The target is an ATP-binding cassette domain-containing protein from Oenococcus sicerae. The site is a patch of helices, loops and strands, with a hydrophobic centre and charged edges.

Target sequence: MVFPMCHVELKNLSFAYSDQFVIKNLSMNLSGGHAYRINGKNGIGKTTLLKIINRDLPLHNGSMDSTISREEHIYLSDQNILDPVLSAYEHLDFLKSVGYVGAGADAEFEKMAKEMAVDQYLQQTSKNLSLGTKRKITFLLLYLQAPKFLILDEFFSGIDDSGMHIISKYLKLFVSSGHLLVFVAHTDPKGFSLDYENIDLGERNRI

Starting binder, an antibody Fv: VH: QVQLVQSGAEVRKPGASVKVSCKASGDTYRLYYISWVRQAPGQGLEWMGGIVSLFDRPNYAQAFQGRVTITANESTSTAYMELSSLRSEDTAIYYCARLSLEVSALLYWGAGTLVTVSS VL: DIQMTQSPSTLSASIGDRVTITCRASEGISNYLAWYQQKPGKAPKLLIYKASSLQSGAPSRFSGSGSGTDFTLTISSLQPDDFATYYCQQNYNKRWTFGGGTKLEIK

Structure prediction before any mutation:
Amino acid sequence: MVFPMCHVELKNLSFAYSDQFVIKNLSMNLSGGHAYRINGKNGIGKTTLLKIINRDLPLHNGSMDSTISREEHIYLSDQNILDPVLSAYEHLDFLKSVGYVGAGADAEFEKMAKEMAVDQYLQQTSKNLSLGTKRKITFLLLYLQAPKFLILDEFFSGIDDSGMHIISKYLKLFVSSGHLLVFVAHTDPKGFSLDYENIDLGERNRI
Amino acid sequence: QVQLVQSGAEVRKPGASVKVSCKASGDTYRLYYISWVRQAPGQGLEWMGGIVSLFDRPNYAQAFQGRVTITANESTSTAYMELSSLRSEDTAIYYCARLSLEVSALLYWGAGTLVTVSS
Amino acid sequence: DIQMTQSPSTLSASIGDRVTITCRASEGISNYLAWYQQKPGKAPKLLIYKASSLQSGAPSRFSGSGSGTDFTLTISSLQPDDFATYYCQQNYNKRWTFGGGTKLEIK
């Protein structure tokens, strides 16, 4: 499906937390067909910004105009979402039963899992998996939901170089389809071959 | 053990809206599905819709499309169901129920919230 | 939406009887079917999941069978605690539906 008019515009955004993480007078435009990396030192408000964009936190001042409905977002952080006593297949079965993934998705899931060298782990419970394996499986489960906006907050930690290469391939397809990617990563992700624009939050967040 | 605590009984006039809450406790992982199921007096169970709280992505039964809004606040572990343009036929007990992924079925149920619509 | 047709709507039976309740889906739902028991004034209680799997704590006299479009709940020997209303429910796609219910009454 083509996604014309995919964009998010922030105008003079401010957010007050009970903590020092305050965003003030932040403006930016995010357009589909692009990937954006949010840069800045720890504590400058990167995660807060991503949660506001995902509509997990309210606006304090300013506005956010988006053509992308909240249900078309997927936000992933470094925190595990998999049930520790359930397998990858059991998670896939759940997503099919609630209509987030197509009923015939098993073949594509298995193909992608083989490409990421995690196909041997699909029947094991999540608690027995390495961090990198859990993140690869999480990516597969959520990519199959066909979101229009993917927000990755320190998601790539623990993924090996070959896994990053495969994920980059899928993110390239995602972006080339007119979808929007925003991510935060502390280090330059090795094996990451996707073109992206850098947004330096230190220049834009005038507190 | 998951426990679902629903908000108290409501009385409304026809044409108004009602919003019922469902707070979950005892649950530490984030990939859960909450459904809303109503039961009018002397009638059967009627699925209204559901939501995966982590993604805030509701599904709605066709009969309620356009009148029901289901939302979730993942940080407070609370789901909400709002039904608009109320009619006397909407008088019912409204249950929230949580899917157990292990069994792929509605295992955990709230005690229900009575909504009465009368002029 | 997938329609779930339960029959009978009311069933009278005696303690010790073998009872069957049927549920038919308007289209194939594989084994994505659950059975619930509900007593007056109480929330429904899960009894059978994935068409044939008995929920933990449910009495072994309950069994479920079927796949595709035709499903059966069986109680092998009725006990006093089994007089209730039973519902099937499909969760095959994003729009779930319950059957109309079967009220099981003492004869």
């Amino acid at each position: 499906m083509v996604f014309p008019m995919c964009h998010v515009e922030l105008k003079n955004l401010s957010f007050a937390y009970s903590d020092q993480f305050v965003i003030k007078n932040l403006s930016m435009n995010l357009s589909g067909g692009h990937a954006y990396r949010i840069n800045g030192k720890n504590g400058i408000g990167k995660t807060t910004l991503l949660k506001i964009i995902n509509r997990d936190l309210p606006l304090h001042n300013g506005s956010m105009d988006s053509t992308i409905s909240r249900e078309e977002h997927i936000y992933l952080s470094d925190q595990n979402i998999l049930d520790p006593v359930l397998s990858a297949y059991e998670h896939l079965d759940f997503l099919k039963s609630v209509g987030y993934v197509g009923a015939g998705a098993d073949a594509e899931f298995e193909k992608m899992a083989k490409e990421m060298a995690v196909d041997q782990y699909l029947q094991q419970t999540s608690k027995n998996l390495s961090l990198g394996t859990k993140r690869k499986i999480t990516f597969l489960l959520l990519y199959l939901q066909a979101p229009k906006f993917l927000i990755l907050d320190e998601f790539f930690s623990g993924i090996d170089d070959s896994g990053m290469h495969i994920i980059s391939k899928y993110l390239k397809l995602f972006v080339s389809s007119g979808h929007l990617l925003v991510f935060v990563a502390h280090t330059d992700p090795k094996g990451f071959s996707l073109d992206y624009e850098n947004i330096d939050l230190g220049e834009r967040n005038r507190i | 053990q998951v426990q679902l605590v629903q908000s108290g009984a409501e009385v409304r006039k026809p044409g108004a809206s009602v919003k019922v809450s469902c707070k979950a406790s005892g649950d530490t992982y984030r990939l859960y599905y909450i459904s809303w199921v109503r039961q009018a007096p002397g009638q059967g169970l009627e699925w209204m819709g559901g939501i995966v709280s982590l993604f805030d992505r509701p599904n709605y039964a066709q009969a309620f499309q356009g009148r029901v809004t289901i939302t979730a606040n993942e940080s407070t572990s609370t789901a909400y169901m709002e039904l608009s343009s109320l009619r006397s036929e909407d008088t019912a007990i409204y249950y929230c129920a949580r899917l157990s992924l292990e069994v792929s079925a509605l295992l955990y149920w709230g005690a229900g919230t009575l909504v009465t619509v009368s002029s | 939406d997938i329609q779930m047709t339960q029959s009978p709507s009311t069933l009278s039976a005696s303690i010790g009887d073998r009872v069957t309740i049927t549920c038919r889906a308007s289209e194939g739902i594989s084994n994505y079917l659950a059975w619930y028991q509900q007593k007056p004034g109480k929330a429904p209680k899960l009894l059978i999941y994935k068409a044939s799997s008995l929920q933990s704590g449910a009495p072994s006299r309950f069994s479920g069978s079927g796949s595709g479009t035709d499903f059966t709940l069986t109680i092998s020997s009725l006990q006093p605690d089994d007089f209730a209303t039973y519902y099937c429910q499909q969760n095959y796609n994003k729009r779930w539906t319950f059957g109309g219910g079967t009220k099981l009454e003492i004869k």

Binder residues carry H: or L: for the heavy or light chain, and target residues have no prefix. Numbering is sequential along each chain. All structures and changes in binding here are computed, not measured.

Each mutant is built on and compared with the baseline, the best design so far. At first, H:Leu31, H:Tyr33, H:Val52, H:Leu99 and H:Leu101 surround the target's Phe94.

Problem: How does predicted affinity change with H:phenylalanine 55 to tyrosine, H:leucine 101 to valine and H:serine 104 to aspartate?

Solution: Predicted affinity falls sharply. The mutant cannot be placed reliably, so any explanation rests on the old contacts. Tyrosine may push a hydroxyl toward greasy Leu142, valine may fall short of Leu86 and Phe94, and aspartate may repel Asp93.

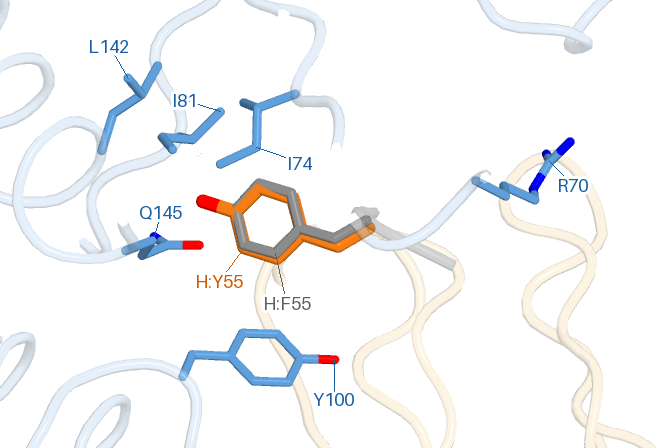
H:phenylalanine 55 (gray) to tyrosine (orange), with target residues including Arg70, Tyr100 and Leu142 in blue. Throughout, dashed lines are the polar contacts of just the one model drawn; a bond that most other predictions lack is treated as absent in the text.

Problem: If H:glutamate 102 to leucine goes into the binder, is the modelled complex more or less stable?

Solution: About equally stable. Both side chains lie against Leu86, suggesting that the charge matters little here. The baseline stands.

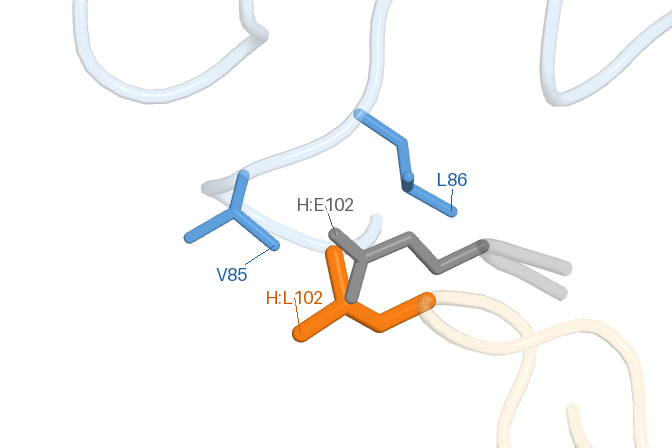
H:glutamate 102 to leucine, beside Val85 and Leu86.

Problem: Compared with the baseline, how does the L:tyrosine 92 to glycine mutant bind?

Solution: It is predicted to bind much as the baseline does, and is not kept. The ring only grazes Lys96, Ser97 and Ala103, so probably little is lost when glycine makes no lasting contact.

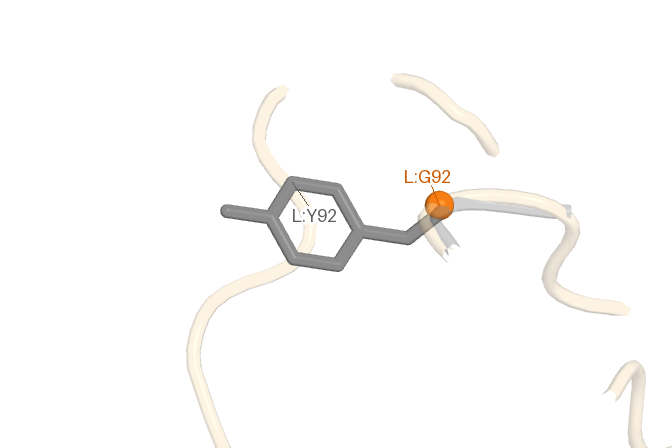
L:tyrosine 92 to glycine, with the old binder overlaid on the new pose and no target residue near enough to draw.

Problem: Is predicted binding worse or better with H:proline 58 to leucine, H:serine 104 to glutamate and L:asparagine 91 to tyrosine?

Solution: Neither, so the baseline stays. All three positions start with glancing contacts. Now the H:Leu58 backbone hydrogen-bonds to Tyr100, while H:Glu104 and L:Tyr91 meet Ser97. The binder shifts, bringing H:Arg30 and H:Tyr32 to Asp83. These gains may be offset by lost contacts elsewhere and by H:Glu104 sitting near the like charge of Asp93.

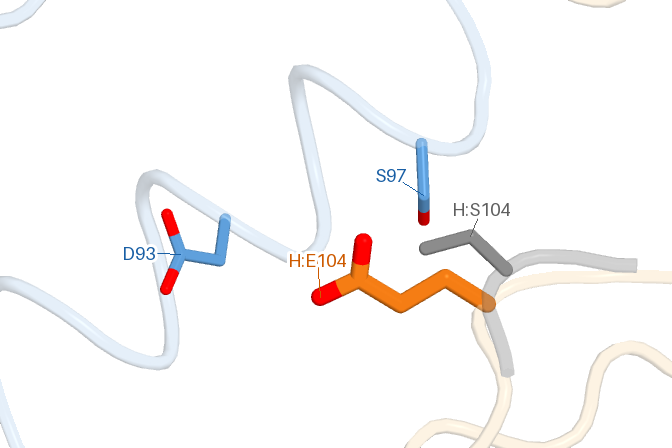
H:serine 104 to glutamate near Asp93 and Ser97, with the old binder overlaid on the new pose.

Problem: Is binding enhanced by H:leucine 31 to tryptophan, L:tyrosine 32 to lysine and L:lysine 94 to valine?

Solution: No, predicted binding is diminished. H:Trp31 reaches beyond Phe94 to Ile81, His91 and Leu95, and L:Val94 settles against Val98 and Gly99. However, L:Lys32 loses tyrosine's faint contacts, H:Tyr29 leaves Asp83 and H:Glu102 leaves Leu86. Extra packing in one place may disturb the fit in another.

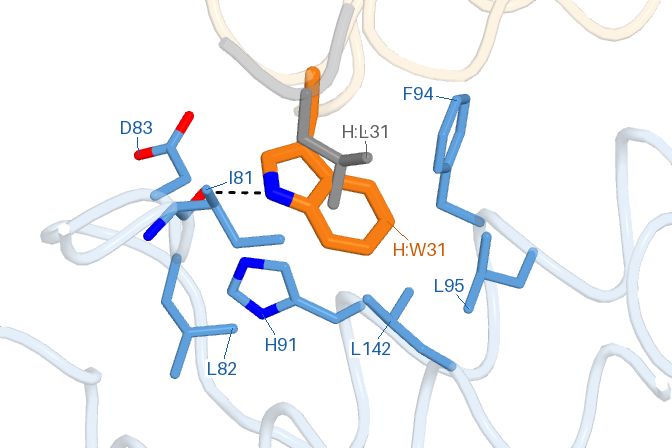
H:leucine 31 to tryptophan, among Ile81, His91, Phe94 and Leu95.

Problem: What happens to predicted affinity with H:tyrosine 29 to glycine?

Solution: It holds steady, leaving the baseline in place. The ring's contact with Asp83 disappears, perhaps balanced by new packing of L:Tyr92 against Ala103 and L:Trp96 against Ser97.

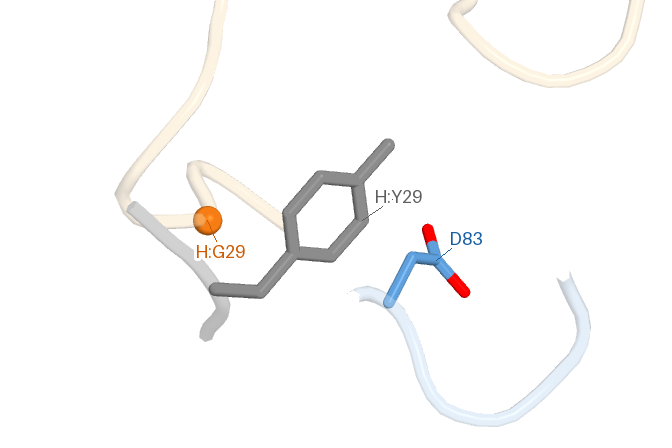
H:tyrosine 29 to glycine, beside Asp83.

Problem: With H:tyrosine 33 to valine, is the modelled complex more or less stable?

Solution: Less stable. Tyrosine spans Phe94 and Val98, whereas valine reaches only Phe94. The binder moves, and H:Phe55 gives up its backbone hydrogen bond to Arg70 and its packing against Tyr100. New contacts with Asp83 and Ile81 apparently fail to compensate.

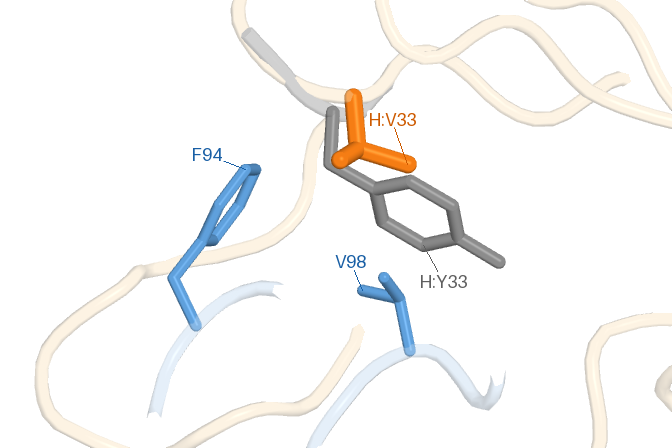
H:tyrosine 33 to valine, beside Phe94 and Val98.

Problem: How does a mutant with H:phenylalanine 55 to tryptophan, H:leucine 101 to isoleucine and L:lysine 94 to tyrosine compare with the baseline?

Solution: It is expected to bind more weakly. H:Ile101 retains Leu86 and Phe94, and L:Tyr94 firms up contact with Ser97, Val98 and Gly99. H:Trp55 keeps Tyr100 but trades Arg70 and Leu142 for Ile74, Ile81 and Gln145. The larger ring may fit less well, though it is not tested alone.

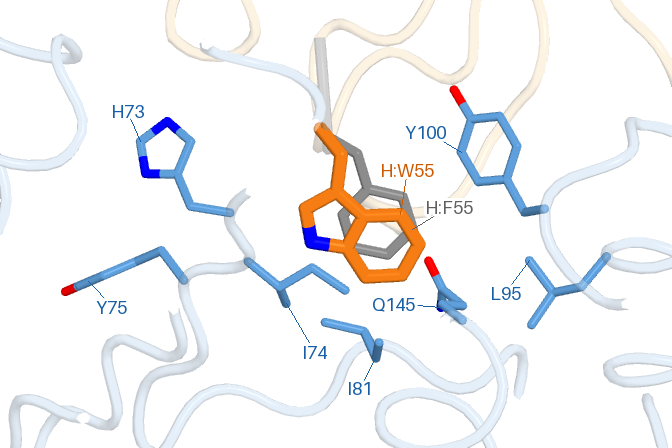
H:phenylalanine 55 to tryptophan, among Ile74, Ile81, Tyr100 and Gln145.

Problem: Is predicted binding worse or better with H:tyrosine 29 to isoleucine?

Solution: Worse. Isoleucine leaves Asp83 and merely brushes Pro84, while H:Glu102 comes away from Leu86. Glycine also loses Asp83, without penalty, so the contacts do not clearly explain this result.

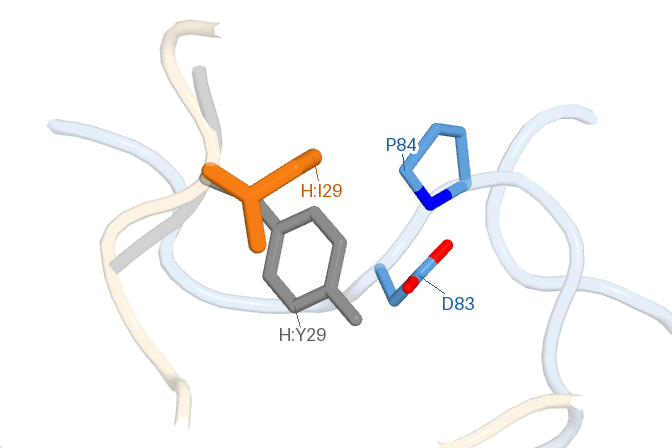
H:tyrosine 29 to isoleucine, beside Asp83 and Pro84.

Problem: Is binding enhanced by H:aspartate 56 to glycine, H:leucine 101 to isoleucine and L:lysine 94 to alanine?

Solution: No, predicted binding is essentially unaltered, and the baseline remains. Glycine loosens contact with Arg70, isoleucine preserves leucine's hydrophobic partners, and alanine rests against Val98. That new packing may help offset the hydrogen bonds H:Arg57 loses to Glu71 and Gln145.

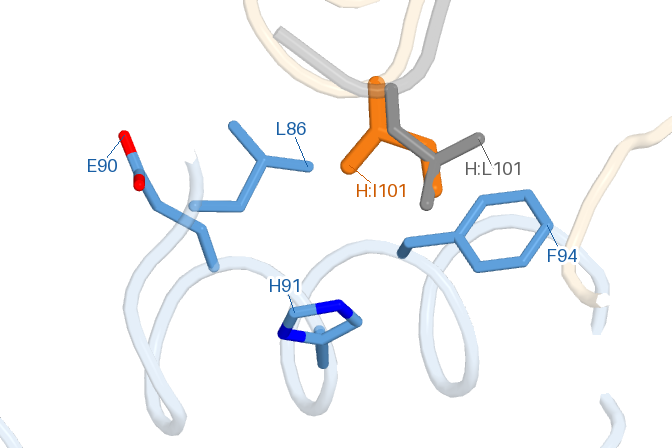
H:leucine 101 to isoleucine, among Leu86, Glu90, His91 and Phe94.

Problem: How does predicted affinity respond to H:tyrosine 33 to serine?

Solution: It rises sharply, and this mutant becomes the baseline. Serine keeps Phe94 but releases Val98, and the binder repositions. H:Arg30 forms a salt bridge with Asp83, while H:Tyr32 hydrogen-bonds to Asp83 and meets Phe94.

Removing the ring plausibly allows a better overall fit. Yet valine also removes it and fares worse, so serine's still smaller size or its polarity may matter. These new contacts are not the whole explanation, since they also appear in the neutral mutant containing H:Leu58.

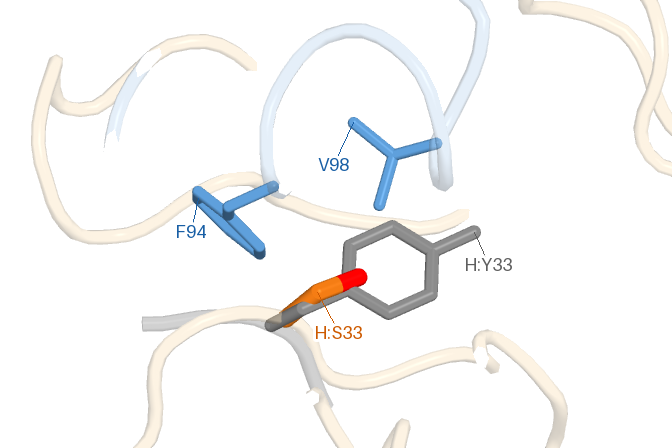
H:tyrosine 33 to serine, beside Phe94 and Val98.

Problem: If H:serine 33 to tryptophan, H:serine 104 to asparagine and L:arginine 95 to histidine go in, is the modelled complex more or less stable?

Solution: Far less stable. H:Trp33 regains Val98 and H:Asn104 hydrogen-bonds to Ser97, but L:His95 loses arginine's salt bridge to Glu71. The bridges from H:Arg30 to Asp83 and H:Arg57 to Glu72 also break. Restored bulk and lost charge pairing could both contribute.

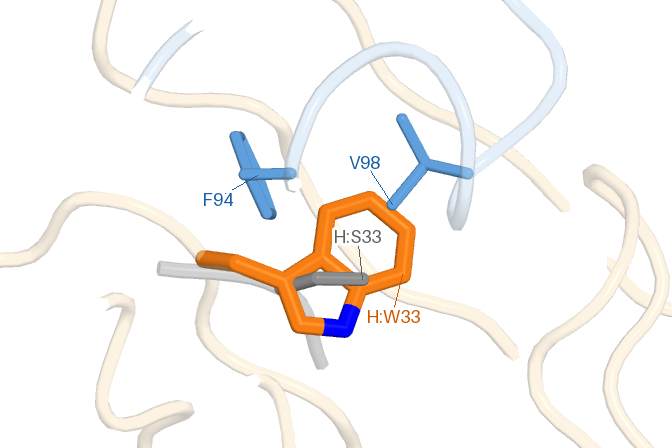
H:serine 33 to tryptophan, beside Phe94 and Val98.

Problem: How does the H:arginine 57 to glutamine mutant bind compared with the baseline?

Solution: It is predicted to bind more weakly. Glutamine retains Ile74 and Tyr100, but loses the salt bridge to Glu72 and the hydrogen bonds to Gln145 and the Glu71 backbone. Arginine's reach and positive charge appear well suited to this acidic edge.

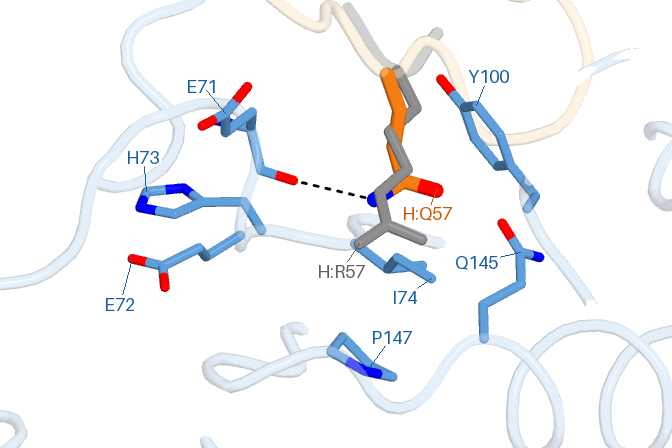
H:arginine 57 to glutamine, among Glu71, Glu72, Ile74, Tyr100 and Gln145.

Problem: Is predicted binding worse or better with H:aspartate 56 to asparagine, L:asparagine 91 to histidine and L:lysine 94 to arginine?

Solution: Better, and all three substitutions are kept. H:Asp56 forms a salt bridge with Arg70 but lies close to the target's own Asp56. Neutral asparagine gives up the bridge and replaces that like-charge encounter with a hydrogen bond. L:His91 preserves the hydrogen bond to the Ser97 backbone, and L:Arg94 keeps lysine's contacts with Glu72, Gly99 and Tyr100. Relief of repulsion is a plausible cause, but no substitution is isolated.

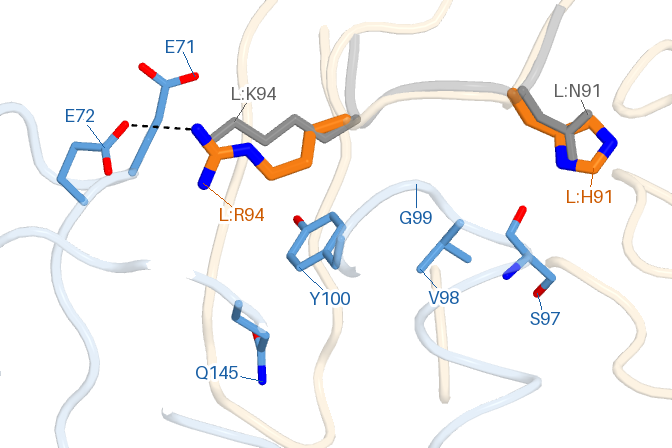
L:lysine 94 to arginine and L:asparagine 91 to histidine, near Glu72, Ser97, Gly99 and Tyr100.

The best design overall carries H:Ser33, H:Asn56, L:His91 and L:Arg94. It is predicted to bind far better than the start, with a confidently modelled interface.

Final sequence: VH: QVQLVQSGAEVRKPGASVKVSCKASGDTYRLYSISWVRQAPGQGLEWMGGIVSLFNRPNYAQAFQGRVTITANESTSTAYMELSSLRSEDTAIYYCARLSLEVSALLYWGAGTLVTVSS VL: DIQMTQSPSTLSASIGDRVTITCRASEGISNYLAWYQQKPGKAPKLLIYKASSLQSGAPSRFSGSGSGTDFTLTISSLQPDDFATYYCQQHYNRRWTFGGGTKLEIK

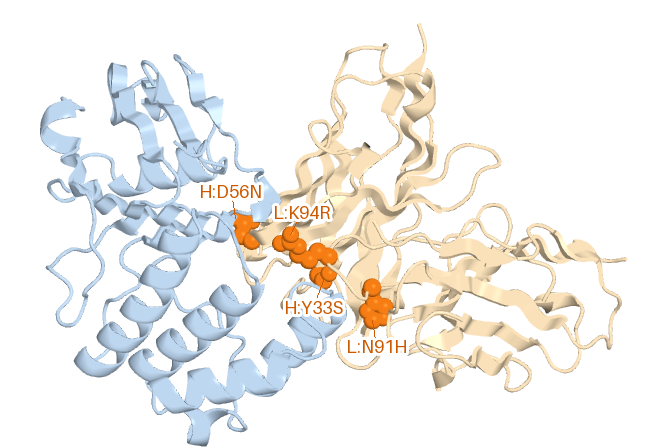
The final complex, with the target pale blue, the binder pale orange and side chains that differ from the start as orange spheres.

Against this target, the predictions favor hydrophobic packing around Phe94 from H:Tyr32, H:Val52, H:Leu99 and H:Leu101, with a small serine at H:33. They also favor keeping H:Phe55, which ends up among Ile74, Leu76, Ile81, Leu95, Leu141 and Leu142.

At the edges, they favor matched charges and hydrogen bonds: H:Arg57 and L:Arg94 facing Glu72, L:Arg95 facing Glu71, H:Tyr32 bonding to Asp83, and probably a neutral polar side chain at H:56, beside the target's Asp56.

They argue against valine at H:33, isoleucine at H:29 and glutamine at H:57. Larger rings at H:55, tryptophan at H:31 or H:33, and acidic side chains near Asp93 also look best avoided, though that evidence comes only from combined substitutions.